The target is a predicted DNA-binding protein from Hyphomicrobiales that contains a ribbon-helix-helix domain.

Target sequence: MCKLFINADADLWRTRLKSVRLNGFSTSVRLENLYWRVLEEIAGRDGMSLGQLLARLHGELIETHGDGENFASFLRVCCGRYLMLQLAGEVPRELDRSIRELDADGILAREARRLAPAPRSPQRASASGASLSERPVP

Starting minibinder: SVEAFIREAERFLESGDDDEASLWSYITGILDVLDEGDGLSAEQRRELEALKEELEEALQEVEEAKERAQ

The two are predicted to dock like this:
Amino acid sequence: MCKLFINADADLWRTRLKSVRLNGFSTSVRLENLYWRVLEEIAGRDGMSLGQLLARLHGELIETHGDGENFASFLRVCCGRYLMLQLAGEVPRELDRSIRELDADGILAREARRLAPAPRSPQRASASGASLSERPVP
Amino acid sequence: SVEAFIREAERFLESGDDDEASLWSYITGILDVLDEGDGLSAEQRRELEALKEELEEALQEVEEAKERAQ
């Protein structure tokens, strides 16, 4: 493996604790700097402070899943999905383009189709393995 | 007053005291002042944010030291 991963800027994986006010609560969140940079980028696209973004995401987590457990894990997933959606062409890469104005329902539906399991292959073993042929990957 | 609170938090940091509950108490006090917001000058807001960052760094060092001792 080329050293692409281990020789990355070490600051990216250094953790940073940040404290926030969440709807009458105060808490701290410790994330790697990579994720703080992504969250700051997300917040900036819609003119929010980092604290405002975190409060909004925390509120959404509680509304959907009934509690705020694993908030750091949820935030990391939000960062990963943001980057994946940019690669898929669903979130514009231009940082002056708002996220709140996107067609969330359409984006979610297309994402669900991309994540759906592939149909199970027909029974390959019934060919007895007598000869092999190269098959196109789908 | 906001100025009196700022100076109290500064003295705590300068003392080198790393009591976790005290660090958290100052952090939550800053969050309370920022959340209320009324009457803060831009300078006071910058001071409070800078203090919060210093307290957060201290709290993180305490937490990391506890993790290394486990």

All structures and outcomes here are computed predictions, and none is an experimental measurement of binding.

The starting design is the first template. Its Leu31, in helix 2, rests against the target's Ser19 and Val20, so what does L31F do? The variant is superior by the score and becomes the template. Phe31 keeps both contacts and reaches the target's Arg21 and Ser26, probably because the broad ring covers more of the strand surface. The binder also gains a salt bridge from Asp35 to Arg21 and a hydrogen bond from Glu63 to the target's Ser28.

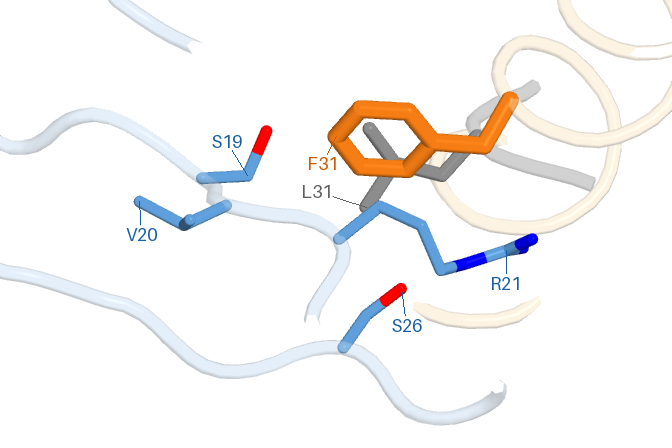
L31F beside target Ser19, Val20, Arg21 and Ser26, with the old side chain gray, the new one orange and the target's residues blue. These views use one predicted model apiece and draw its polar contacts as dashes; the text goes by what most predictions agree on, which may be fewer bonds.

In binder helix 3, Gln60 hydrogen-bonds to the target's Thr15 and to the backbone of Thr15 and Leu17, while packing against Arg16, Leu17 and Arg30. How does Q60A fare? By the score it is inferior, and the template stays. Ala60 touches only Leu17, so the lost packing, the lost bonds or both could be responsible.

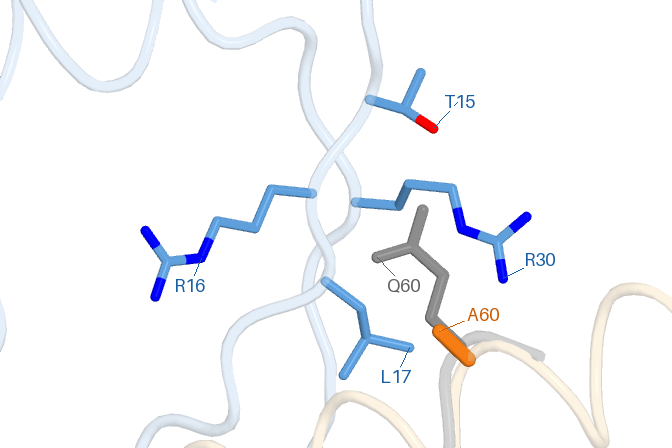
Q60A with target Thr15, Arg16, Leu17 and Arg30.

What follows from E56Q? The binder's Glu56, in helix 3, lies along target residues Leu17, Lys18 and Ser19 and hydrogen-bonds to both the side chain and backbone of Ser19. The result is far inferior by the score. The variant cannot be placed on the target with confidence. Glutamine is nearly the same size as glutamate, which suggests that the negative charge, or having two acceptor oxygens, matters here.

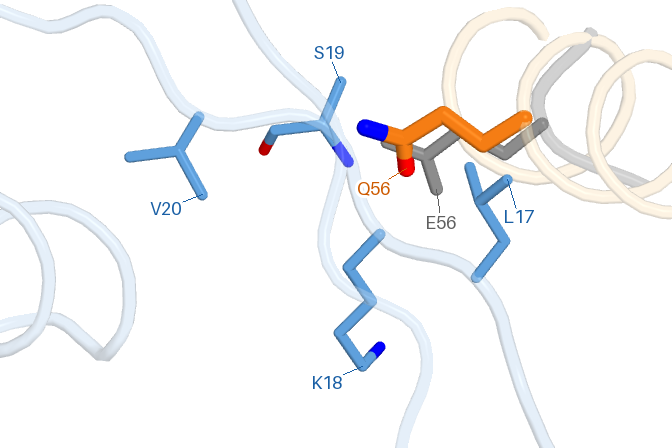
E56Q laid onto the earlier design's pose, with target Leu17, Lys18, Ser19 and Val20.

The template's Phe31 covers the target's Ser19, Val20, Arg21 and Ser26. Where does F31S lead? This step is far inferior by the score. Ser31 only grazes Arg21, and the binder's Gln60 loses its packing against target Arg30. A small polar side chain probably leaves this patch uncovered.

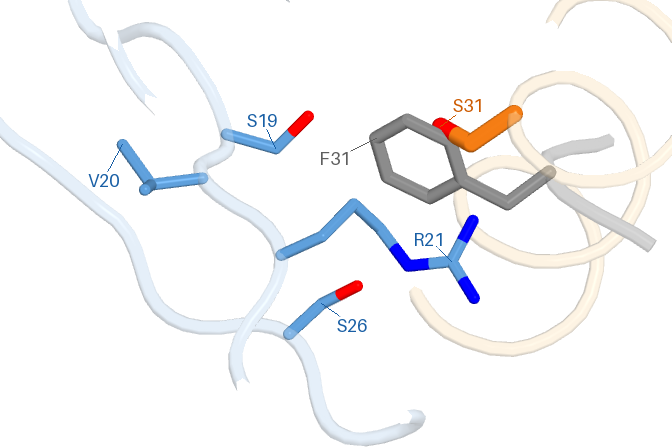
F31S with target Ser19, Val20, Arg21 and Ser26.

What about E56D, which shortens the binder's acid lying against target Leu17, Lys18 and Ser19? It proves superior by the score and is carried forward. Asp56 keeps the packing and both hydrogen bonds to Ser19. The binder's Ile27 now packs on Ser19 too, and its Lys52 bonds to that serine's backbone and side chain. The shorter acid may let the helices settle closer while preserving the charge.

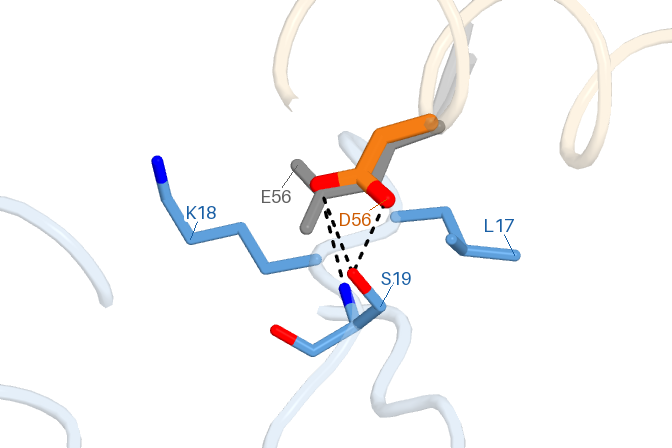
E56D with target Leu17, Lys18 and Ser19.

In this template, Phe31 contacts the target's Ser19, Val20 and Arg21. What happens when F31Y adds a hydroxyl? The edit is inferior by the score and is dropped. Tyr31 keeps those contacts and adds a hydrogen bond to the Ser19 backbone, while binder Gln60 loses its packing on target Arg30. The new bond may not repay the cost of drawing a hydroxyl out of water.

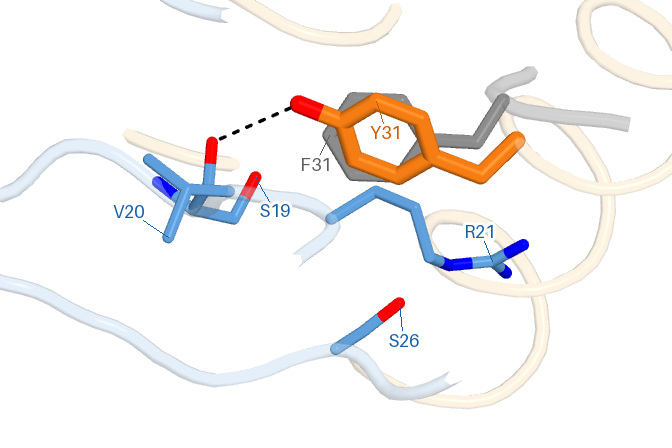
F31Y with target Ser19, Val20, Arg21 and Ser26.

Binder Glu63, in helix 3, packs against target Leu17 and hydrogen-bonds to Ser28. Does E63Q make a difference? The two designs are level by the score, so the template stands. Gln63 only brushes those residues, and binder Gln60 loses its bond to the Thr15 side chain and its packing on Arg30. These target contacts appear dispensable.

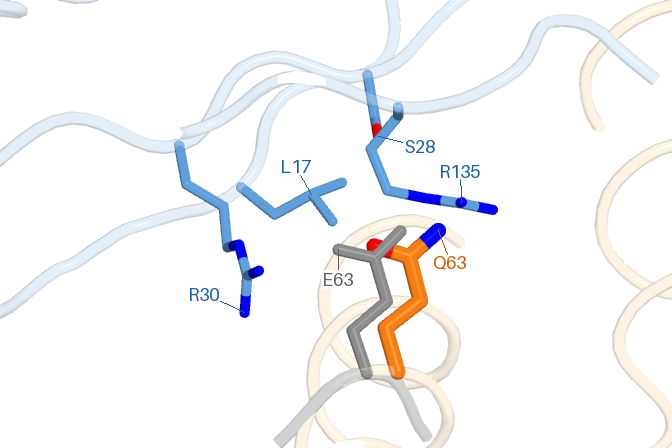
E63Q with target Leu17, Ser28, Arg30 and Arg135.

How does the design respond to I27S, in helix 2, where the binder's Ile27 presses on target Ser19? By the score, the variant is far inferior. Ser27 hydrogen-bonds to Ser19, but the neighbouring contacts shift. Binder Trp24 leaves target Ser26, Phe31 trades Ser19 for Gly51, Asp32 packs on Arg21, and Asp35 gives up its salt bridge to Arg21 for a bond to Ser49. Isoleucine's nonpolar bulk probably holds this helix face in position.

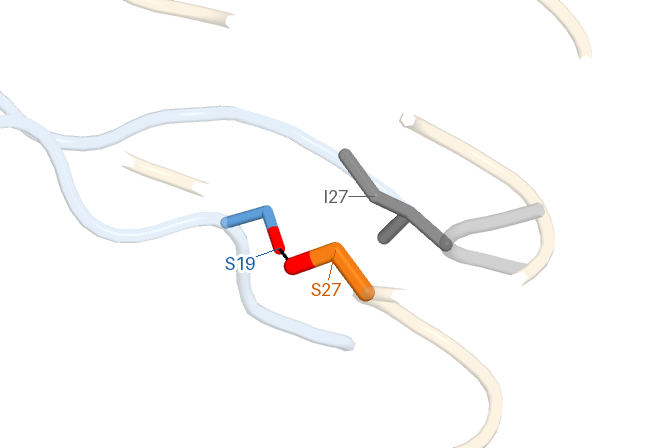
I27S with target Ser19.

Asp38 sits in a binder loop and has no lasting contact with the target. What comes of D38E? The outcome is essentially unchanged by the score, and the edit is not kept. Glu38 also stays clear of the target, so the extra length likely has nothing to act on.

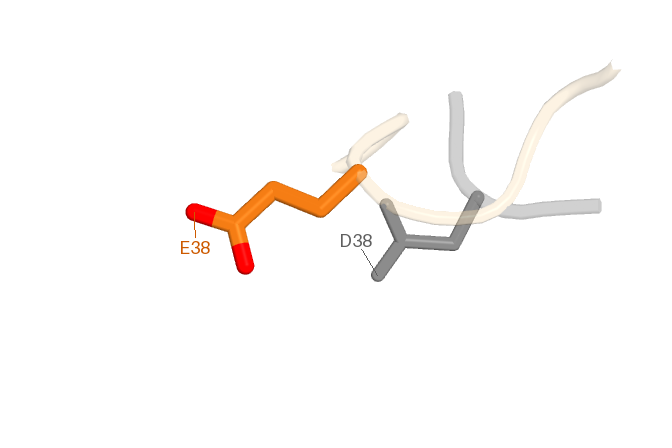
D38E, with no target residue near enough to draw.

What does S22A do in binder helix 2, where Ser22 makes no consistent target contact? It roughly ties with the template by the score and is set aside. Ala22 makes no such contact either, and alanine's usual preference for helices brings no evident benefit.

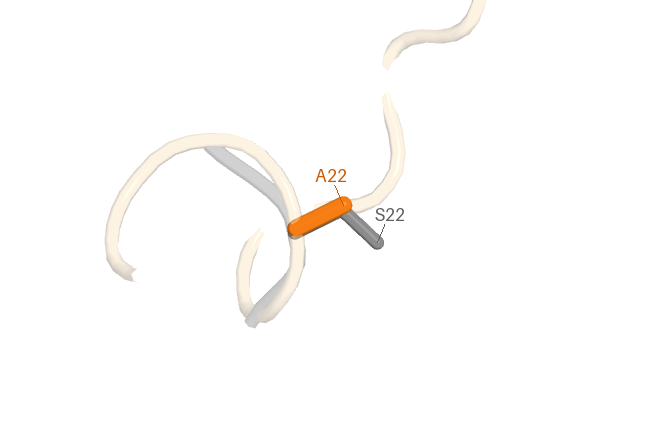
S22A, with no target residue near enough to draw.

Binder Gln60 bonds to target Thr15 and Leu17 and packs against Arg16, Leu17 and Arg30. How does Q60L compare? It is about equal by the score, leaving the template in place. Leu60 packs on Leu17 and Arg30 without any hydrogen bonds, and binder Glu63 loses its contact with Leu17. Since alanine was inferior here, filling the space seems to matter more than making the bonds.

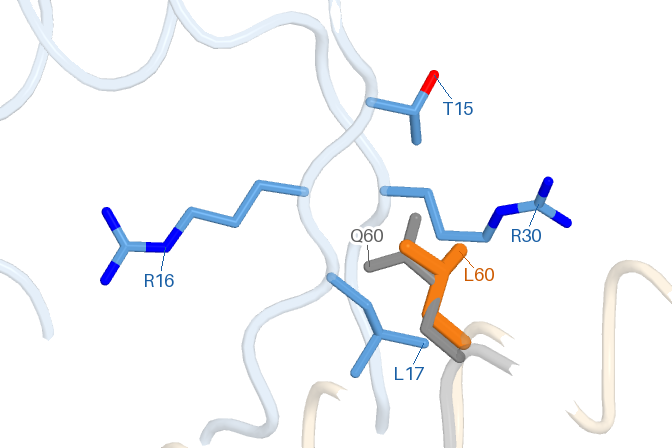
Q60L with target Thr15, Arg16, Leu17 and Arg30.

The binder's Glu53, in helix 3, forms a salt bridge with the target's Arg16. What is the effect of E53R? The step comes out far inferior by the score. Arg53 finds no stable partner, binder Asp56 loses its packing on target Leu17, and Gln60 loses both bonds to Thr15. Repulsion between the two arginines plausibly loosens this part of the helix from the strand.

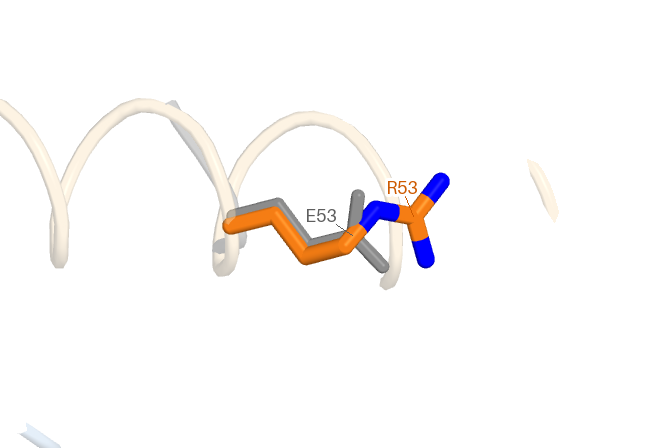
E53R with the old binder laid onto the new pose and no target residue near enough to draw.

And E67R, near the end of binder helix 3, where Glu67 pairs with the target's Arg30? This variant is far inferior by the score. Arg67 holds no lasting target contact, and the binder adopts a different pose. The likely cause is that an attraction to Arg30 has become a repulsion.

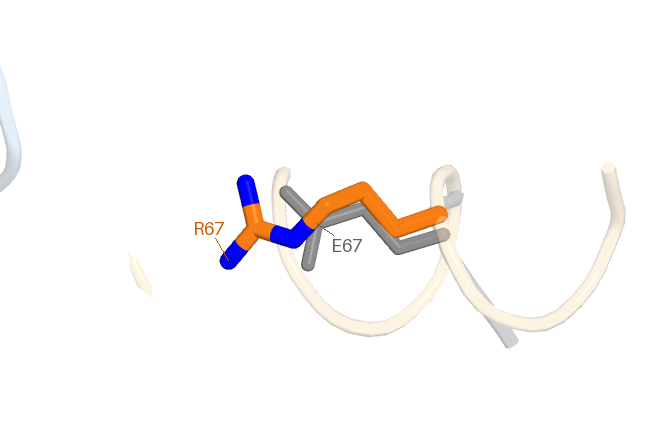
E67R with the old binder laid onto the new pose and no target residue near enough to draw.

What does F31M make of the binder's contact with target Ser19, Val20 and Arg21? By the score it is on a par with the template, which keeps Phe31. Met31 packs on Val20 and Arg21, binder Lys52 now packs on Ser19, and Gln60 loses its contact with target Arg30. A long nonpolar side chain can apparently stand in for the ring.

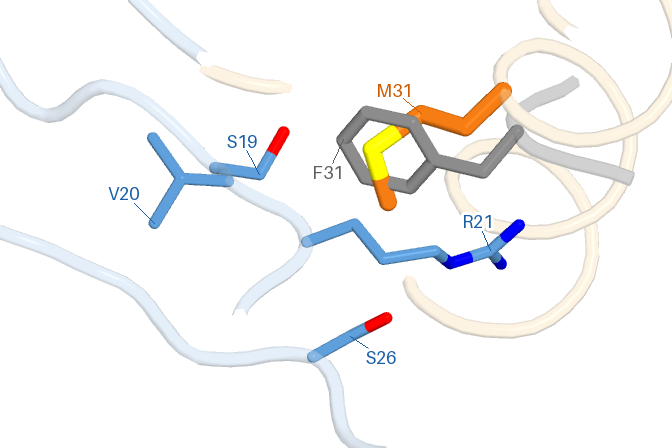
F31M with target Ser19, Val20, Arg21 and Ser26.

Arg46, in binder helix 3, does not regularly touch the target. How does R46A turn out? It is neither superior nor inferior by the score and is not adopted. Ala46 also lies off the interface, which probably explains why removing the charge has so little effect.

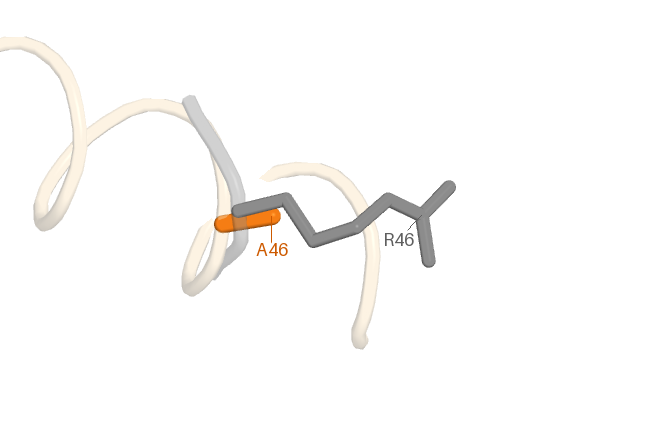
R46A, with no target residue near enough to draw.

In helix 2, the binder's Asp35 makes a salt bridge to target Arg21. What changes with D35E? The variant is comparable by the score, and the template is retained. Glu35 keeps the bridge and adds packing against Arg21, whose flexible side chain can presumably meet an acid of either length.

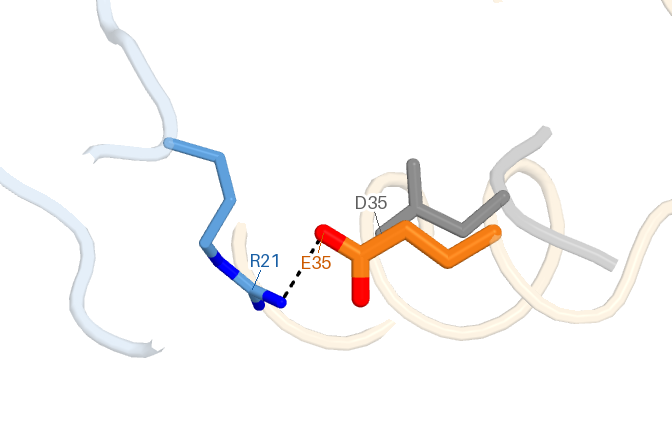
D35E with target Arg21.

The best design carries L31F+E56D. It is far superior to the start by the score, and its interface is predicted with confidence.

Final sequence: SVEAFIREAERFLESGDDDEASLWSYITGIFDVLDEGDGLSAEQRRELEALKEELDEALQEVEEAKERAQ

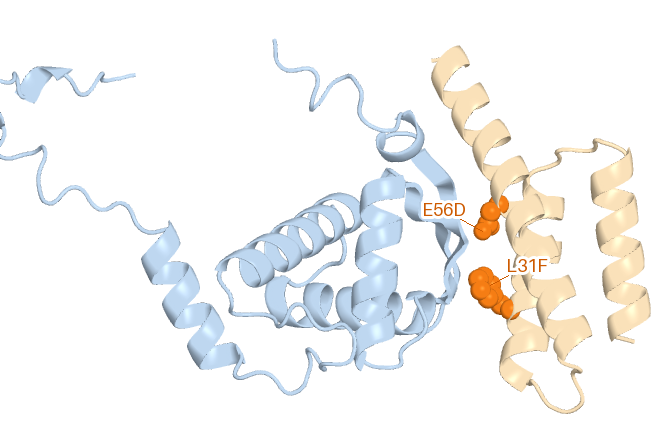
The final complex, with the target pale blue, the binder pale orange and the side chains that differ from the start as orange spheres.

The predictions favor a binder that lays two helices across the target's strands, centered on Ser19. On binder helix 2, position 31 needs a large nonpolar side chain over the target's Val20 and Arg21. Phenylalanine and methionine both serve, while leucine, tyrosine and especially serine do less well. Position 27 favors isoleucine over serine. Binder Trp24 covers target Ser19 and Ser26 to Ser28, and binder Leu59 packs on target Leu17, though neither was varied.

On helix 3, position 56 wants an acid, preferably aspartate, hydrogen-bonded to the target's Ser19 alongside binder Lys52. Position 60 needs enough bulk to reach target Leu17 and Arg30, which glutamine or leucine supplies. Around this center, binder acids meet target arginines: Glu53 with Arg16, Glu67 with Arg30, and Asp32 and Asp35 with Arg21. Positions 22, 35, 38, 46 and 63 tolerate the edits tried.

The predictions argue against arginine at binder positions 53 and 67, a neutral amide at 56, and small side chains at 27, 31 and 60. They also caution against valuing a hydrogen bond for its own sake, since Ser27 and Tyr31 each add one and both are inferior by the score.